# Side-chain changes in a nanobody designed against a Microcella receiver domain

An aspartate in a surface loop, with both its carboxylate and its backbone open to hydrogen bonding, marks the site studied on the target, a CheY-like receiver-containing response regulator from Microcella. The binder was a 124-residue nanobody. Every structure and binding outcome described here was predicted by computation, and none was measured.

Target sequence: MAAPDRPATVVVADDDDLVRTVLRMALSSMSLTVREAADSRALAAAVDDGAVDLTILDISIPGPGLAANVALVREAAPDARILILSGDTEVPASEAPLIDDFARKPIDLDELRSRVSHLLGTPSASTP

Starting nanobody: DVQLVESGGGLVHPGGSLRLSCAASGRTSSSLVTGWFRQAPGKDREFVAAIDGYGESAYYADSVQGRFTISRDNDKNSVYLQMNSLKPEDTAVYYCAAKLNFRGYNEPEKYDYWGRGTQVTVSS

Residues are numbered sequentially along each chain, without an antibody numbering scheme. All changes were made in the binder, and each design was compared with the reference, meaning the best design up to that point.

In the starting model, the binder's CDR3 loop ran along target residues Ala96 to Phe102 and also reached target His118. Its CDR2 loop met the target at Arg115, at Phe102 and around Ala93.

## 1. L100P

For this binder, L100P was predicted to help binding. In CDR3, Leu100 had packed against target His118 and hydrogen-bonded to it through the backbone. Proline kept the bond and packed against target Thr122 instead, while binder Arg103 lost a hydrogen bond to the target Ala80 backbone. The proline ring may have steadied the loop by restricting its backbone. This design became the reference.

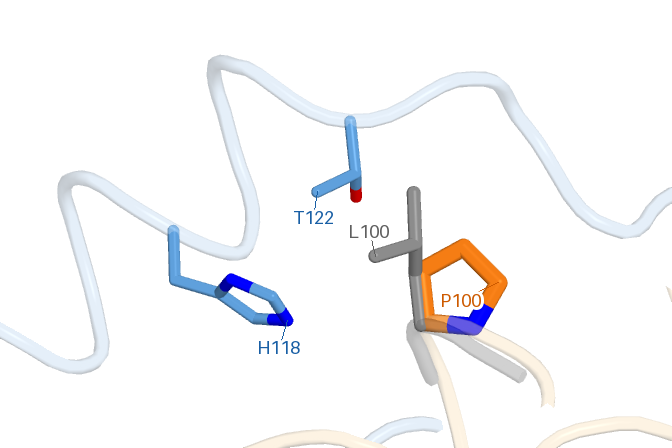
L100P near target His118 and Thr122, with the old side chain in gray, the new one in orange and target residues in blue. Here and below, any dashes link polar atoms that lie close in one sampled model; the text follows the consensus of the predictions, so the two can differ.

## 2. Y54F

Y54F produced much weaker predicted binding. Tyr54, in CDR2, had rested against target Asp101 and Arg115, but the variant could not be placed reliably on the target. Only a hydroxyl was removed. That group may suit such charged surroundings, although no hydrogen bond from it had been identified. The change was discarded.

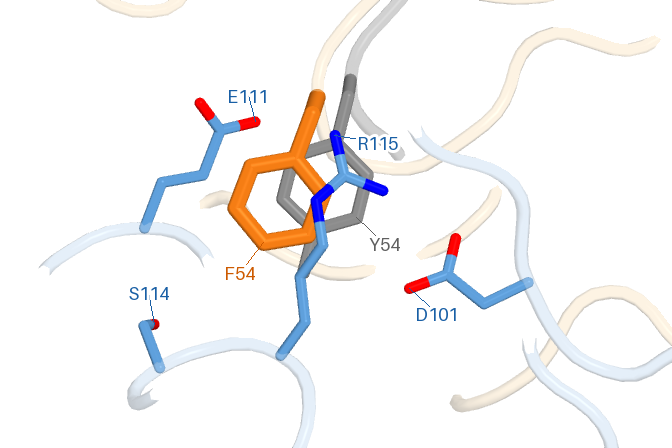
Y54F with target Asp101, Glu111, Ser114 and Arg115.

## 3. E56G/P100R

With E56G/P100R, the nanobody was modelled as a far looser binder than the reference. Glu56, in CDR2, had formed a salt bridge with target Arg115 despite lying near the like-charged Glu111, and Pro100 had contacted target His118 and Thr122. No dependable pose emerged. Removing the salt bridge or freeing the CDR3 backbone could each have been responsible, and neither change was kept.

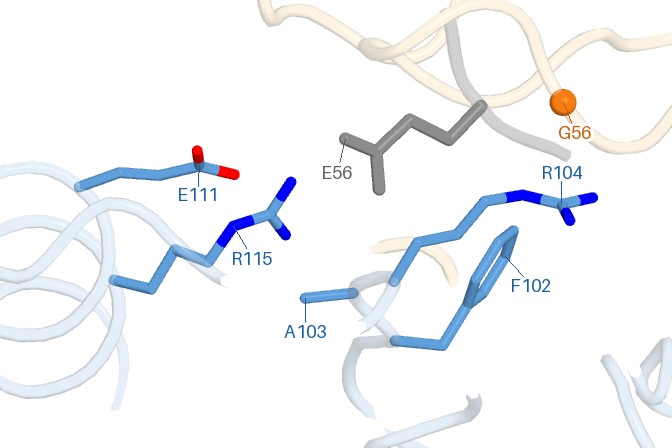
E56G with target Phe102, Arg104, Glu111 and Arg115.

## 4. F102Y/Y105F

Following F102Y/Y105F, the complex showed severely impaired predicted binding. In CDR3, binder Phe102 had paired its backbone with that of target Asp100 and packed against target Asp100 and Phe102. Binder Tyr105 had covered target Ala96 and Pro97. Adding a hydroxyl to one ring and removing it from the other left the pose uncertain, and the two effects could not be separated. The reference stood.

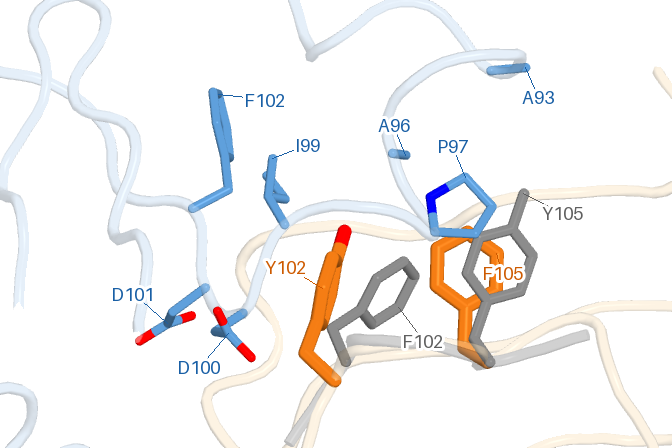
F102Y/Y105F with target Ala96, Pro97, Asp100 and Phe102.

## 5. F102I

F102I greatly weakened the computed interaction with the target. The phenylalanine's backbone pairing with target Asp100 and its packing on target Phe102 gave way to a complex with no reliable arrangement. Isoleucine is also hydrophobic, so shape was the likelier problem: it branches at the beta carbon, immediately beside the hydrogen-bonded backbone. Phenylalanine was retained.

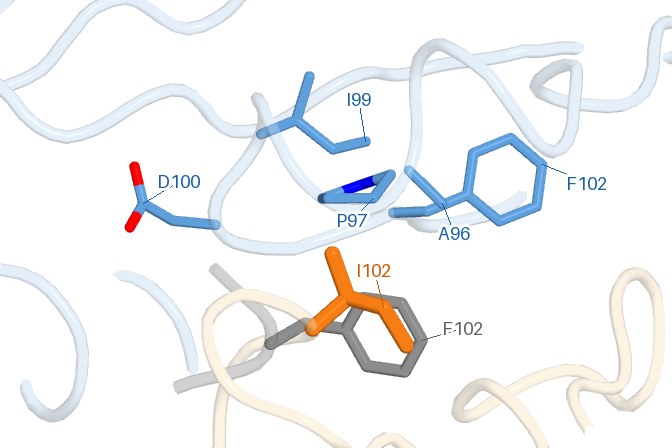
F102I with target Ile99, Asp100 and Phe102.

## 6. Y54E/Y59V

Y54E/Y59V was predicted to hinder binding severely. Binder Tyr54 had lain against target Asp101 and Arg115. Tyr59, also in CDR2, had hydrogen-bonded to the target Val91 backbone and packed on Ala93 and Ala96. The variant had no credible pose. Glutamate may have been repelled by target Asp101, or valine may have been too short to reach the alanines. Both changes were dropped.

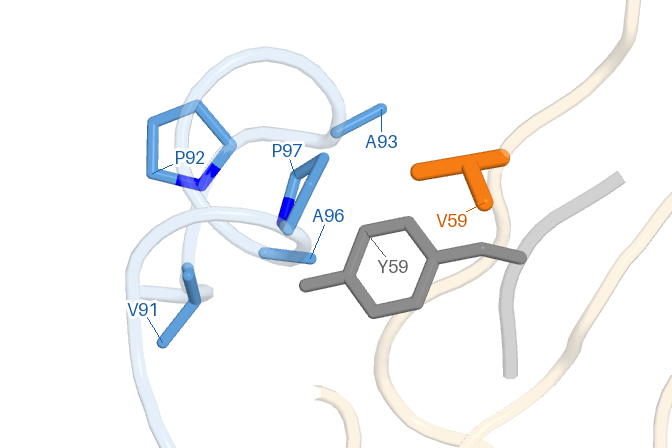
Y59V with target Val91, Ala93 and Ala96.

## 7. F102M/R103W

What F102M/R103W produced was far weaker modelled binding. Binder Arg103, in CDR3, had packed against target Arg74, Leu98 and Asp100, hydrogen-bonded to the Pro78 backbone and paired its own backbone with that of Ile99. The variant could not be positioned with confidence. Tryptophan would relieve the charge repulsion with target Arg74, but it lacks arginine's flexible polar reach. Methionine also replaced the ring that had lain on target Asp100 and Phe102, so the cause remained ambiguous. The reference was unchanged.

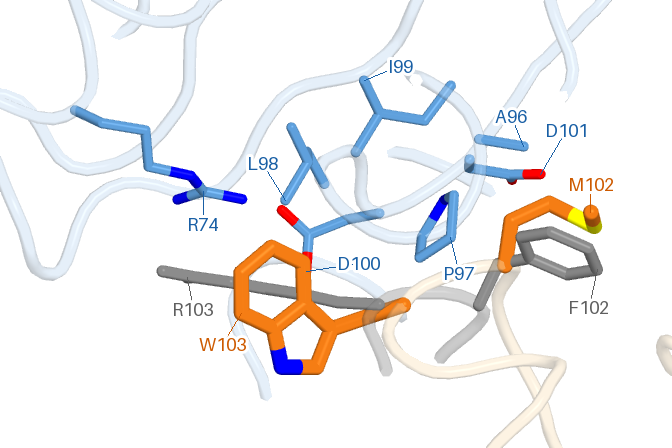
F102M/R103W with target Arg74, Leu98, Ile99 and Asp100.

## 8. N101A

The N101A design was predicted to be a looser binder than the reference. Asn101, in CDR3, had only grazed target Arg81, Asp100, His118, Leu119, Thr122 and Pro123. Alanine packed against target Asp100, yet that contact did not translate into a gain. A methyl group may be a poor partner for this partly charged pocket because it cannot hydrogen-bond. The change was not kept.

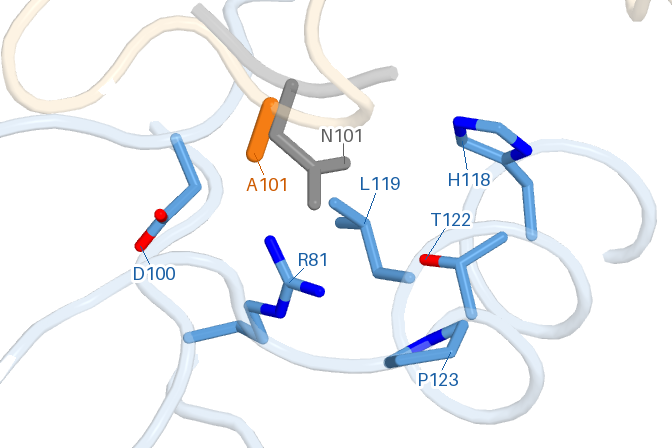
N101A with target Arg81, Asp100, His118 and Leu119.

## 9. N101T

Following N101T, the complex showed improved predicted binding. Where asparagine had made only glancing contacts, threonine both packed against target Asp100 and hydrogen-bonded to it. Alanine had supplied packing alone, which suggested that the benefit came from a short polar side chain placed to bond with the aspartate. This design, carrying L100P/N101T, became the reference.

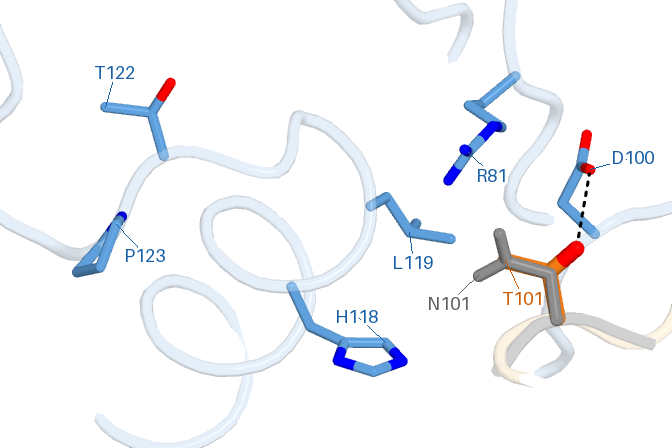
N101T with target Arg81, Asp100, His118 and Leu119.

## 10. Y105I

Y105I sharply weakened the predicted interaction. The tyrosine had spanned target Ala96 and Pro97, whereas isoleucine reached only Pro97. A broad, flat ring probably covers this shallow nonpolar patch better.

Other contacts shifted too. Binder Arg103 left target Leu98, and binder Asp52 came close to the like-charged target Asp101. A new backbone hydrogen bond from binder Ser31 to target His118, and packing of binder Thr101 on target Arg81, did not compensate. Tyrosine was retained.

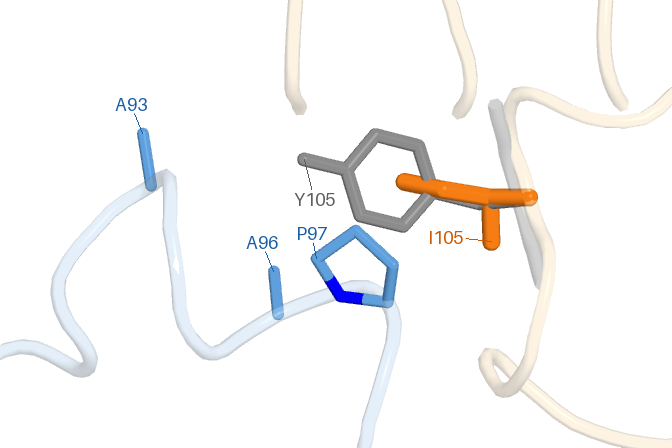
Y105I with target Ala93, Ala96 and Pro97.

## 11. S57R

For this binder, S57R was roughly binding-neutral in the prediction. Ser57, in CDR2, had scarcely met target Phe102. Arginine packed against that ring and formed a salt bridge with target Glu90, but it also approached the positive target Arg104, and binder Asn106 lost its packing on target Pro97. The gains and costs appeared to cancel, and the reference kept its serine.

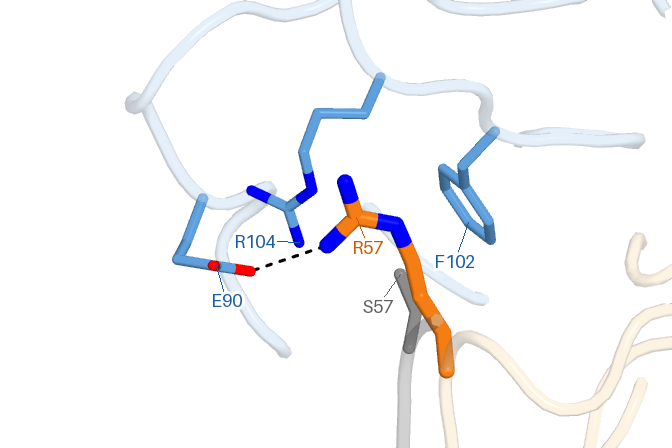
S57R with target Glu90, Phe102 and Arg104.

## 12. Y59W

Y59W produced weaker computed binding. Tryptophan preserved the tyrosine's packing on target Ala93 and Ala96 but lost both the packing on Val91 and the hydrogen bond to its backbone. Binder Thr101 gained contact with target Arg81. The larger indole probably fitted this patch less well than the tyrosine ring, and it was not carried forward.

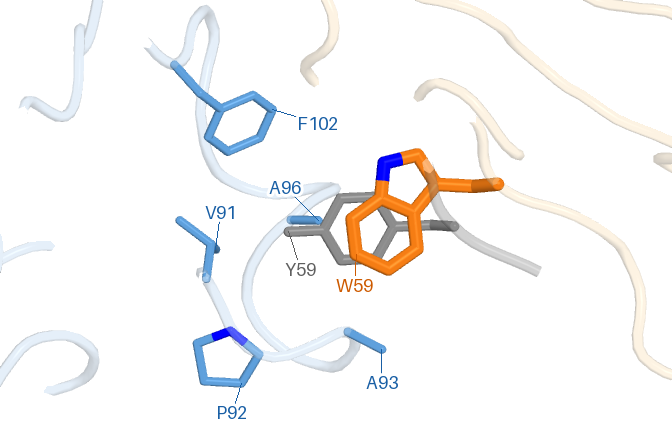
Y59W with target Val91, Ala93 and Ala96.

## 13. Y59H

With Y59H, the nanobody was expected to bind more loosely than the reference. Histidine packed only on target Ala96, giving up the tyrosine's contacts with Val91 and Ala93, and binder Asn106 came away from target Pro97. With a smaller and a larger ring both disfavored, tyrosine seemed the best match in size and reach. It stayed in the reference.

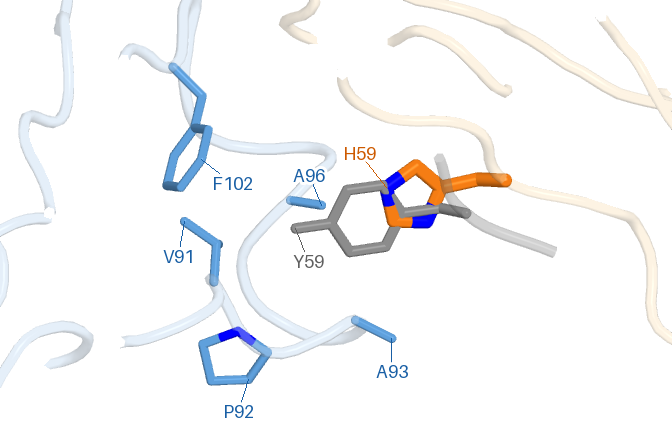
Y59H with target Val91, Ala93 and Ala96.

## 14. F102G

Following F102G, the complex showed greatly impaired predicted binding, and no trustworthy pose was found. Glycine could in principle still pair with the target Asp100 backbone, but it has no side chain to pack against target Asp100 or Phe102. Lost packing and added flexibility may together have unsettled the centre of CDR3. The change was discarded.

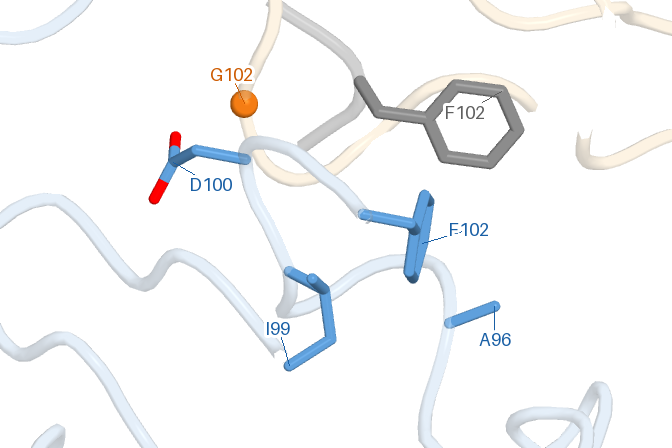
F102G, laid onto the earlier design's pose, with target Ala96, Ile99, Asp100 and Phe102.

## 15. S31G/F102L

S31G/F102L strengthened the modelled interaction with the target. In CDR1, Ser31 had only brushed target His118, whereas glycine formed a backbone hydrogen bond to it. Leu102 kept the backbone pairing and packing with target Asp100 but no longer packed on target Phe102.

Binder Thr101 gained packing on target Arg81, while binder Arg103 left target Leu98, and binder Tyr59 lost its Val91 hydrogen bond and Ala93 contact. This comparison alone could not assign the improvement to either change. Both entered the reference.

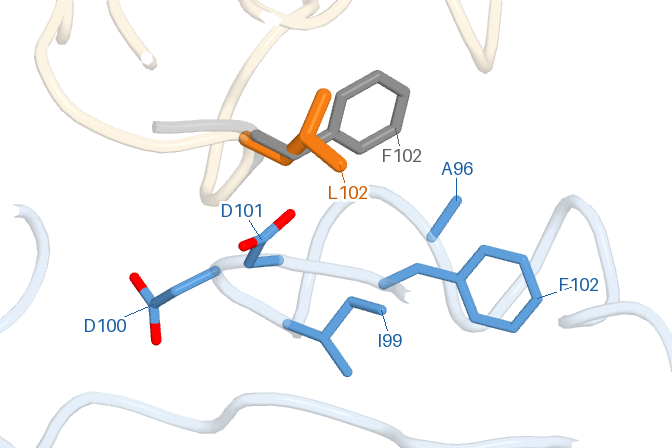
F102L with target Ile99, Asp100, Asp101 and Phe102.

## 16. L102F

L102F, which restored phenylalanine while keeping Gly31, was predicted to hinder binding. The backbone pairing with target Asp100 persisted, and the ring again packed on target Phe102. Binder Tyr54 gained contact with target Asp101, and binder Tyr59 recovered its contacts with target Val91 and Ala93. These added contacts did not explain the poorer result. The reversion did show that leucine was preferred alongside Gly31, and it was retained.

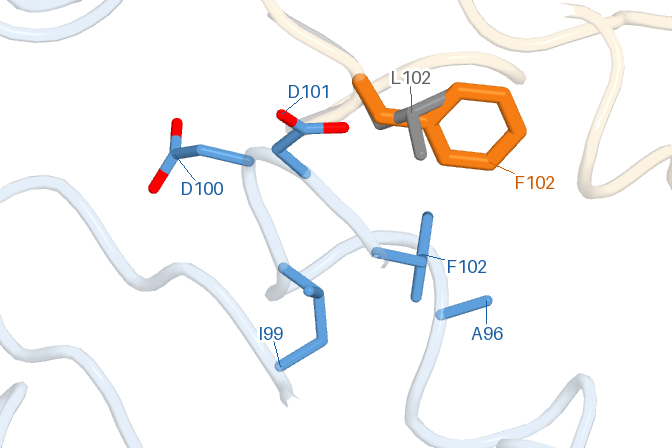
L102F with target Ile99, Asp100, Asp101 and Phe102.

## The final design and what the predictions favor

The best design overall was design 15, carrying S31G/L100P/N101T/F102L. It was predicted to bind far better than the starting nanobody, although its modelled interface was only moderately confident.

Final sequence: DVQLVESGGGLVHPGGSLRLSCAASGRTSSGLVTGWFRQAPGKDREFVAAIDGYGESAYYADSVQGRFTISRDNDKNSVYLQMNSLKPEDTAVYYCAAKPTLRGYNEPEKYDYWGRGTQVTVSS

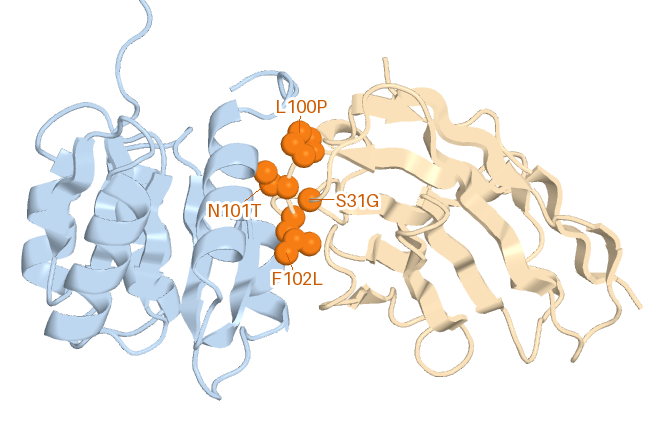
The whole final complex, with the target in pale blue, the binder in pale orange and the side chains that differ from the start as orange spheres.

The predictions favored a CDR3 that paired its backbone with target Pro97, Ile99 and Asp100 through binder Gly104, Arg103 and Leu102. At binder position 101, they favored threonine, a small side chain able to hydrogen-bond to target Asp100. Position 102 suited leucine best and tolerated phenylalanine, both hydrophobic and branched one carbon further from the backbone than isoleucine. Near target His118, proline was favored at binder position 100. Binder Gly31 also bonded to that histidine, although its own benefit was not established.

Around this core, the predictions favored tyrosines at binder position 54 against target Arg115, at 59 against Ala96, and at 105 over Ala96 and Pro97. Binder Glu56, with its salt bridge to target Arg115, and binder Arg103 also remained, but each was replaced only alongside another change.

The binder substitutions to avoid, as predicted, were isoleucine or glycine at 102, alanine at 101, phenylalanine at 54, isoleucine at 105, and tryptophan or histidine at 59. Extra contacts alone were a poor guide, since neither a new salt bridge from position 57 nor restored aromatic packing at 102 improved predicted binding.